# Fitting a minibinder to an exposed strand of a YncE family protein

The binder covers an exposed β-strand near the start of the target chain, along with the partly hydrophobic surfaces on either side. The target is a YncE family protein from an unclassified Streptomyces, possibly a single domain of it. The 76-residue minibinder pairs one of its own strands with the exposed one and lays a helix alongside. Every structure and outcome here comes from computer prediction, with nothing measured at the bench.

Target sequence: MGGFGTLLYVTNQGSDSVSVISTITNAVIATIPVGNTPKGVAVGGLGTRLYVVNADSDTMSVINTDTYAVLRTVPVGANPGGMAVSPDGKSVYVTSQNDDTVTAIGT

Starting binder: MKKKKLTMSATLPKKEAKKIAAALKKKFGGKVTVKMTPDKNDPDKVKLTVVLKDIDENQSIVVRGEDGEVVEFTAQ

Predicted complex (target, then binder):
């Protein structure tokens, strides 16, 4: 459980990072390095995981929302464009336009 | 770095929208404009529209509420 209230996760596509912002303090509480050009961001694992699609690295970073550690960097298909998290938070789907593929990642 | 303009929106409870707007105004200062439009189907919800101008990089936003509710901002 985060002690920082409602949180914002903001990708910084030119800086290859994600900012975490607390709405209690209105301050950036973490800046997480990820892969190149983080275009997509989603929350899964029932709030325990942050997923960031790195469009120019063709990867997805899997991040622990309590520690902000990058747990895994998972390859996806080329030119990843879309992502969706299953309603139960247990699966993340990444569409990759150049390969016409869908990559499914378990949380 | 070229300056960019970005418009994105999400529909969410009014109380959460106010918190998010305050945090974005603190983060981006005069580069952000926020607009709230009532949702016609749910009087407790608003469409929060966020305009970022003169920014150095593109950005995407997802929100995690304290109760685990997740709201994704979508580009316009």
């Amino acid at each position: 459980m985060g002690g920082f209230g409602t949180l914002l996760y903001v990708t910084n596509q030119g800086s290859d990072s994600v900012s975490v912002i607390s709405t209690i303090t209105n301050a950036v509480i973490a800046t997480i390095p990820v892969g190149n050009t983080p275009k997509g961001v989603a929350v899964g694992g029932l709030g325990t995981r942050l997923y960031v699609v790195n469009a120019d690295s063709d990867t997805m970073s899997v991040i622990n929302t309590d520690t902000y550690a990058v747990l895994r960097t998972v390859p996806v298909g080329a030119n990843p464009g879309g992502m969706a998290v299953s309603p139960d938070g247990k699966s993340v789907y990444v569409t990759s336009q150049n390969d016409d593929t869908v990559t499914a990642i378990g949380t | 770095m070229k300056k960019k303009k970005l418009t994105m929106s999400a529909t969410l409870p009014k109380k959460e929208a106010k918190k998010i707007a305050a945090a974005l105004k603190k983060k981006f200062g005069g580069k952000v404009t926020v607009k709230m439009t009532p949702d016609k189907n749910d009087p407790d919800k608003v469409k929060l529209t966020v305009v970022l101008k003169d920014i150095d990089e593109n950005q995407s936003i997802v929100v995690r509420g304290e109760d685990g509710e997740v709201v994704e901002f979508t580009a316009q």

Each variant is made from the parent sequence, meaning the best design so far. Target residues are marked as such, and all others belong to the binder.

## The pairing strand and its surroundings

What does E57->I + V63->Y do? E57, in the loop entering the pairing strand, contacts target N12 and hydrogen-bonds to target G14 and S15. V63, on the strand, only grazes target T6, L7 and L8.

Prediction: Predicted affinity is much lower. Y63 packs against target T6, L8 and T23, while I57 contacts target Q13 instead of its former partners. Hydrogen bonds made by E16 and N58 also vanish. Either the lost polarity or the bulky ring could be shifting the binder.

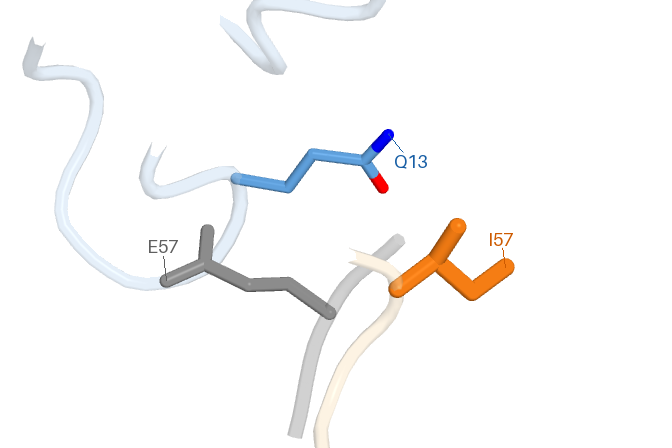
E57->I beside target Q13, with the old binder overlaid on the new pose, the old side chain gray, the new one orange and the target blue. Only one of the repeated predictions is pictured each time, with dashes for its possible hydrogen bonds; the description keeps to bonds found in a majority of the models.

How does K19->E + A23->Q + I61->V fare? On the helix, K19 rests on target T23, and A23 lies near target L8, I21, T23 and N26. On the strand, I61 contacts target V10.

Prediction: The calculation strongly disfavors it and finds no reliable placement for the binder. Glutamine may crowd the helix face, or valine may cover target V10 poorly, but there are no contacts to judge by.

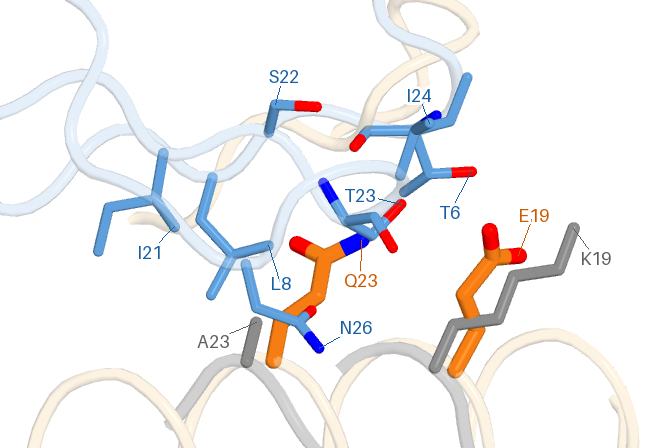
A23->Q and K19->E, overlaid on the parent's pose, near target L8, I21, T23 and N26.

What follows from S60->R + E72->H? S60 pairs with the backbone of target T11 and hydrogen-bonds to that of target K39. E72, on the next strand, brushes target V41.

Prediction: Predicted binding is reduced. R60 keeps the strand pairing but loses the bond to target K39, and H72 settles against target A42. A short hydroxyl probably reaches the nearby backbone better than arginine can, though H72 may share the blame.

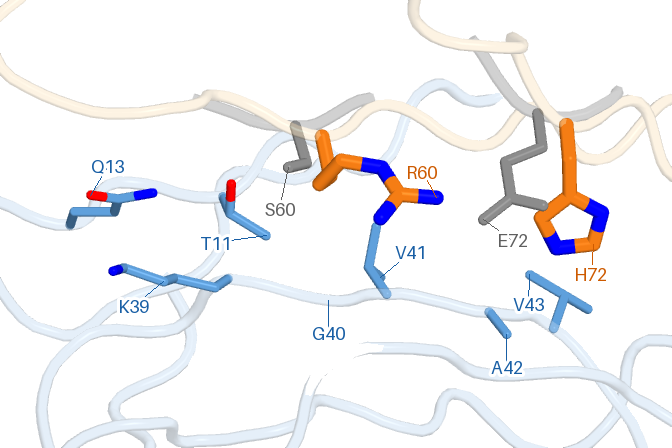
S60->R and E72->H with target T11, K39, V41 and A42.

What is the effect of K19->N + L24->Y + E57->L? K19 touches target T23, helix residue L24 sits on target L8, and E57 hydrogen-bonds to target G14 and S15.

Prediction: These mutations are predicted to destabilize the complex severely, leaving no dependable pose. Tyrosine may be too large beneath the helix, and leucine cannot supply glutamate's side-chain hydrogen bonds.

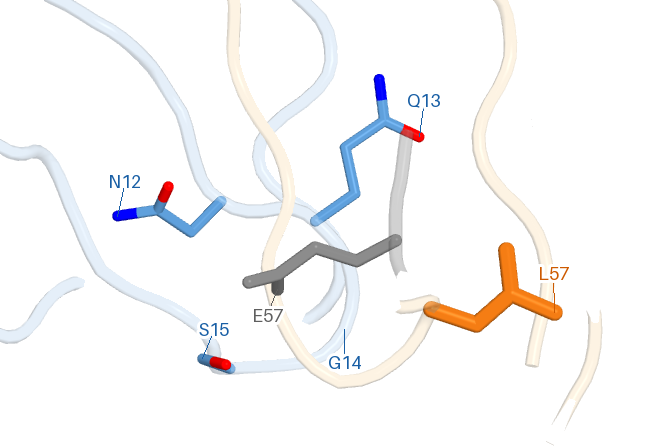
E57->L, overlaid on the parent's pose, beside target N12, Q13, G14 and S15.

What happens with K19->E + E57->W + S60->E? The original side chains reach target T23, the target loop around G14, and the backbone of target K39, respectively.

Prediction: Predicted affinity is far lower, and the placement is too uncertain to read contacts. One possible cause is that a carboxylate at position 60 cannot donate a hydrogen bond as serine can.

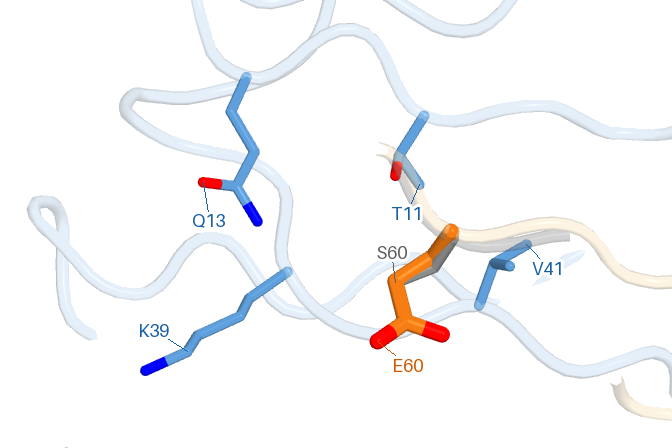
S60->E among target T11, Q13, K39 and V41.

How does Q59->L + V63->A + E72->Q compare? Loop residue Q59 lies against target V10 and T11 and hydrogen-bonds to target N12. V63 and E72 make only glancing contact.

Prediction: Predicted binding is improved, and this variant becomes the parent sequence. L59 packs against target V10, Q72 hydrogen-bonds to the backbone of target V41, and A63 remains marginal. S60 gains contact with target G40, while K19 and E57 give up some packing. Leucine plausibly suits the hydrophobic valine, and glutamine offers a donor that glutamate lacks, but no single mutation can be credited.

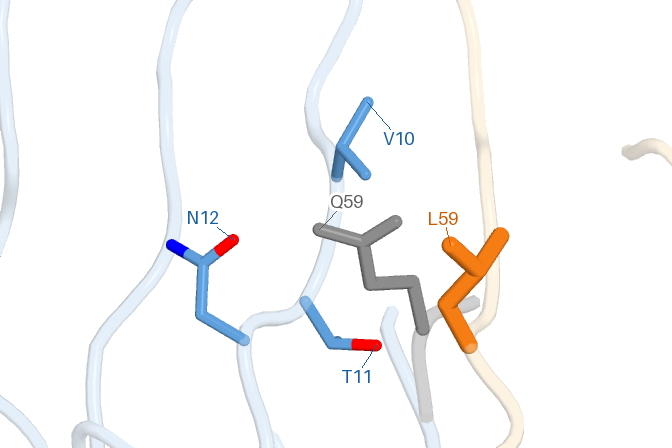
Q59->L beside target V10, T11 and N12.

## The helix face and nearby positions

What does K19->F + A23->V + K27->M do to the helix? K19 now only skims the target, A23 sits against target T23 and N26, and K27 lies on target I21.

Prediction: The set is predicted to diminish binding. F19 reaches target T23, V23 adds target L8, and M27 keeps target I21. However, L24 leaves target L8 and R64 leaves target V43. The added bulk may displace existing packing.

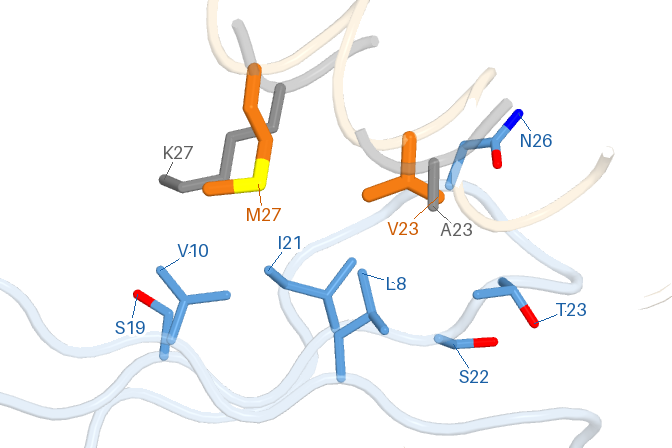
A23->V and K27->M facing target L8, I21, T23 and N26.

How does I20->P + L24->K + K27->R fare? I20 covers target T6 and L8, L24 also meets target L8, and K27 contacts target I21.

Prediction: Predicted binding is greatly reduced, with no trustworthy model of the complex. Proline tends to disrupt a helix, and lysine would bring charge to a hydrophobic contact, so both are plausible causes.

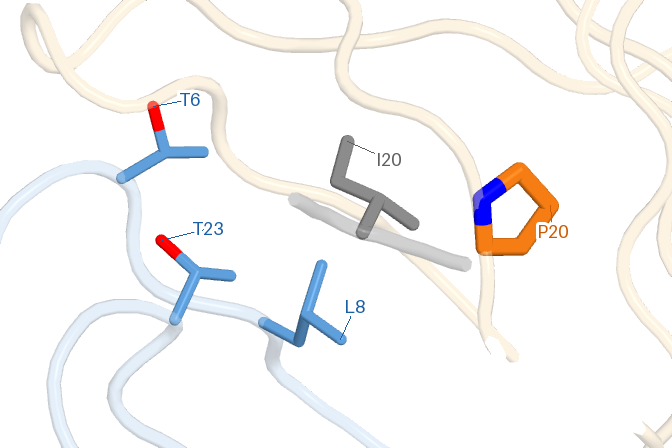
I20->P, overlaid on the parent's pose, near target T6, L8 and T23.

What comes of A23->N + E57->D + R64->M? A23 touches target T23 and N26, and E57 engages target Q13 and G14. R64 pairs with target L7, hydrogen-bonds to target Y9 and lies across target V43 and G47.

Prediction: This variant is heavily disfavored by the calculation. N23 meets target I21 and hydrogen-bonds to target N26, while D57 retains glutamate's contacts. M64 stays paired but loses the bond to target Y9 and the contact with target V43, and I20 leaves target T6. Losing arginine's polar reach or enlarging position 23 may be responsible.

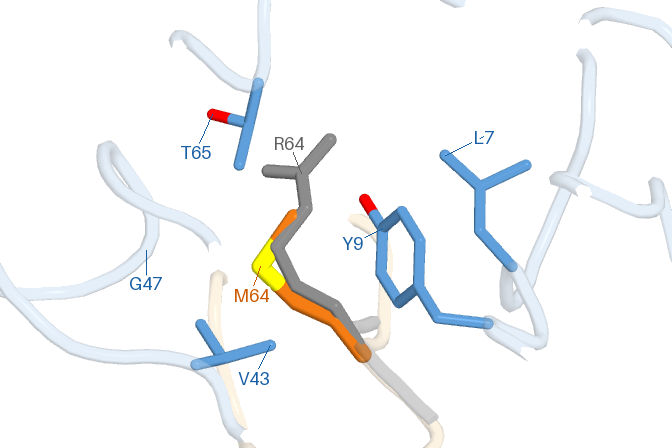
R64->M with target L7, Y9, V43 and G47.

What is expected of I20->P + A63->G + E66->L? I20 contacts target T6 and L8, and A63 hardly meets the target. E66, in the loop after the strand, touches target G5 and hydrogen-bonds to its backbone.

Prediction: Predicted affinity is lower. P20 contacts target G5 instead, L66 moves onto target T6, G63 stays marginal, and E16 loses its bond to target T6. Proline and glycine may weaken the helix and strand. A pose survives here, so P20 alone probably does not explain its disappearance with K24 and R27.

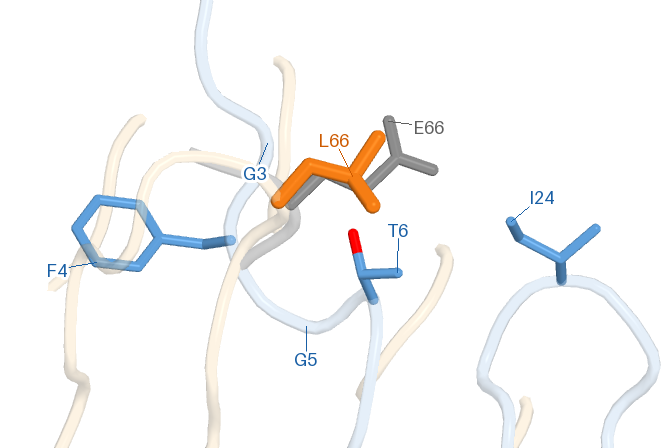
E66->L near target F4, G5 and T6.

What does I20->V + N58->P change? I20 spans target T6 and L8, while loop residue N58 hydrogen-bonds through its backbone to target Q13.

Prediction: The pair is predicted to destabilize the complex. P58 keeps the backbone bond, but V20 reaches only target L8, and R64 stops packing against target V43 and G47. Valine may be too short, or proline may constrain the loop unfavorably.

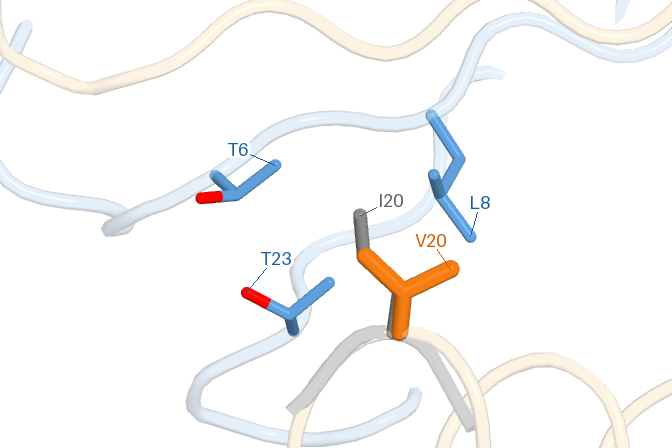
I20->V beside target T6, L8 and T23.

## Side chains along the pairing strand

How does N58->P + V62->A fare? N58 bonds to target Q13. V62 pairs with target Y9 and nestles among target Y9, V41, A42 and V43.

Prediction: The calculation disfavors it. Both positions keep their backbone bonds, but A62 no longer packs against target Y9 or V43, and I61 leaves target V10. A salt bridge appears between R64 and target D66. Alanine probably underfills the hydrophobic patch, although P58, shared with the previous variant, could contribute to both results.

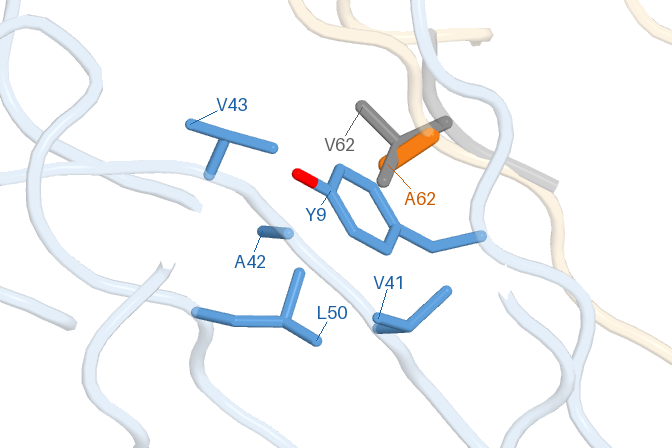
V62->A against target Y9, V41, A42 and V43.

What happens with K19->H + I61->W + V62->F? K19 is at the fringe near target T23 and N26, I61 rests on target V10, and V62 occupies the patch between target Y9 and V43.

Prediction: Predicted binding is sharply reduced, and no convincing pose emerges. Adjacent strand residues point to opposite faces, so two large rings might obstruct pairing from both sides.

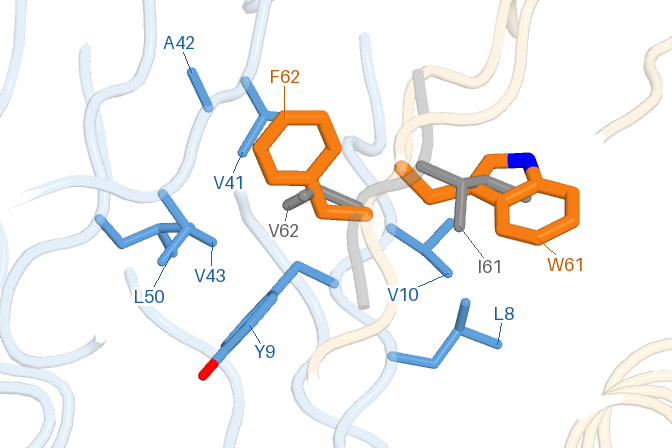
V62->F and I61->W with target Y9, V10, V41 and V43.

What is the effect of L59->P + A63->L + R64->Q? L59 contacts target V10, A63 grazes target T6 through L8, and R64 engages target L7, Y9, V43 and G47.

Prediction: The variant has lower predicted affinity. L63 packs against target L8, Q64 hydrogen-bonds to target Y9 and G47, and K27 gains bonds to target N12 and S19. Yet P59 scarcely reaches target V10, and position 64 loses target V43. The lost packing, or proline's rigidity at the strand entrance, may outweigh the additions.

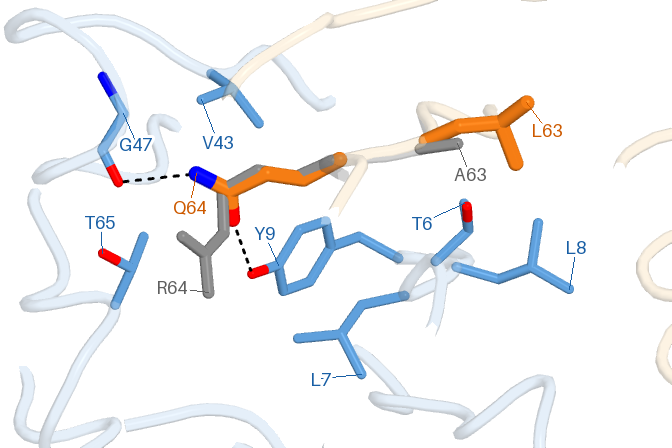
R64->Q and A63->L near target L8, Y9, V43 and G47.

## The flanking loops and helix ends

What follows from F28->L + E57->R? Helix residue F28 lightly touches target V10. E57 lies against target Q13 and hydrogen-bonds to the backbone of target G14.

Prediction: These mutations are predicted to diminish binding. L28 makes no consistent contact, and R57 rests on target Q13 and G14 without the hydrogen bond. Arginine may be a poorer partner for that backbone, or phenylalanine may help support the binder's fold.

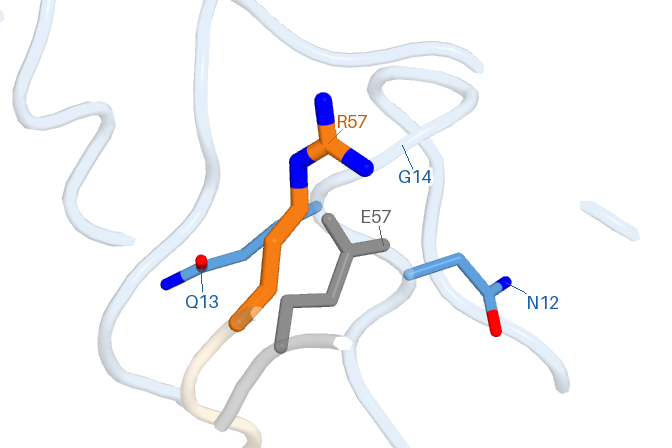
E57->R beside target N12, Q13 and G14.

How does M1->Q + E66->P compare? M1 has no lasting contact with the target, while E66 touches target G5 and hydrogen-bonds to its backbone.

Prediction: Predicted affinity is higher, and both mutations enter the parent sequence. Q1 stays off the interface, and P66 rests on target G5 without the hydrogen bond. The contacts do not explain the gain. Proline might hold the loop in a suitable shape, but its effect is not isolated.

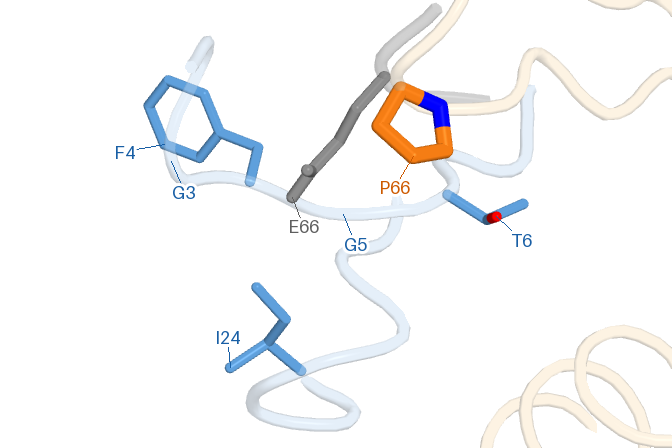
E66->P near target F4, G5 and T6.

What does E16->M + L24->V + F28->K do? Along the helix, E16 hydrogen-bonds to target T6, L24 covers target L8, and F28 brushes target V10.

Prediction: The calculation disfavors this variant by a wide margin. M16 touches target T6 without bonding, V24 only just reaches target L8, K28 has no stable contact, and R64 leaves target V43. The helix probably suffers from losing polar and hydrophobic support together.

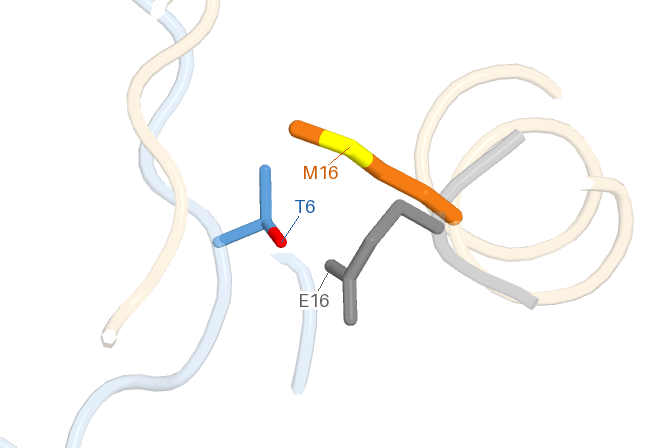
E16->M beside target T6.

## What this surface wants from a binder

The best design by prediction carries Q59->L + V63->A + E72->Q together with M1->Q + E66->P.

Final binder: QKKKKLTMSATLPKKEAKKIAAALKKKFGGKVTVKMTPDKNDPDKVKLTVVLKDIDENLSIVARGPDGEVVQFTAQ

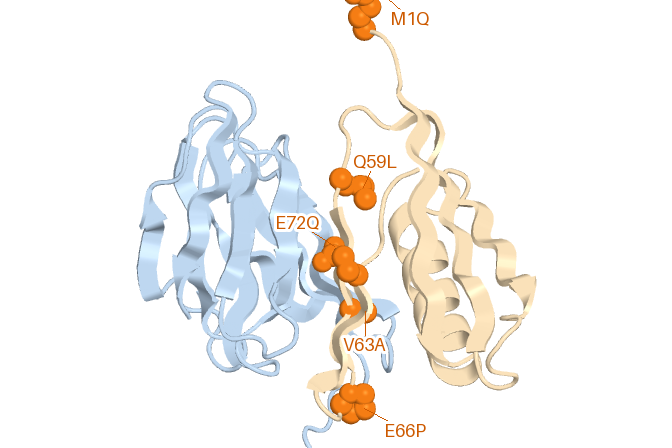
The whole final complex, with the target pale blue, the binder pale orange and side chains that differ from the start as orange spheres.

The predictions favor a strand whose backbone pairs at S60, V62 and R64 with target T11, Y9 and L7. Around it, they favor medium-sized aliphatic side chains: L59 and I61 on target V10, V62 among target Y9, V41, A42 and V43, and helix residues I20 and L24 on target L8. The best design keeps positions 23 and 63 small, with alanine at both.

The favored polar residues are a short hydroxyl at 60 and an amide at 72 for the backbone of target V41, arginine at 64 reaching target G47, and glutamate at 16 for target T6. Glutamate also remains at 57, although it ends up only packing against target Q13. Proline is accommodated at loop position 66, whereas variants with proline at 20, 58 or 59 are disfavored.

The predictions also argue against large aromatic rings at 24 and 61 through 63, shorter side chains at 20, 24 or 62, and charge at 24 or 60. Because every variant combines mutations, these preferences are inferences about individual positions.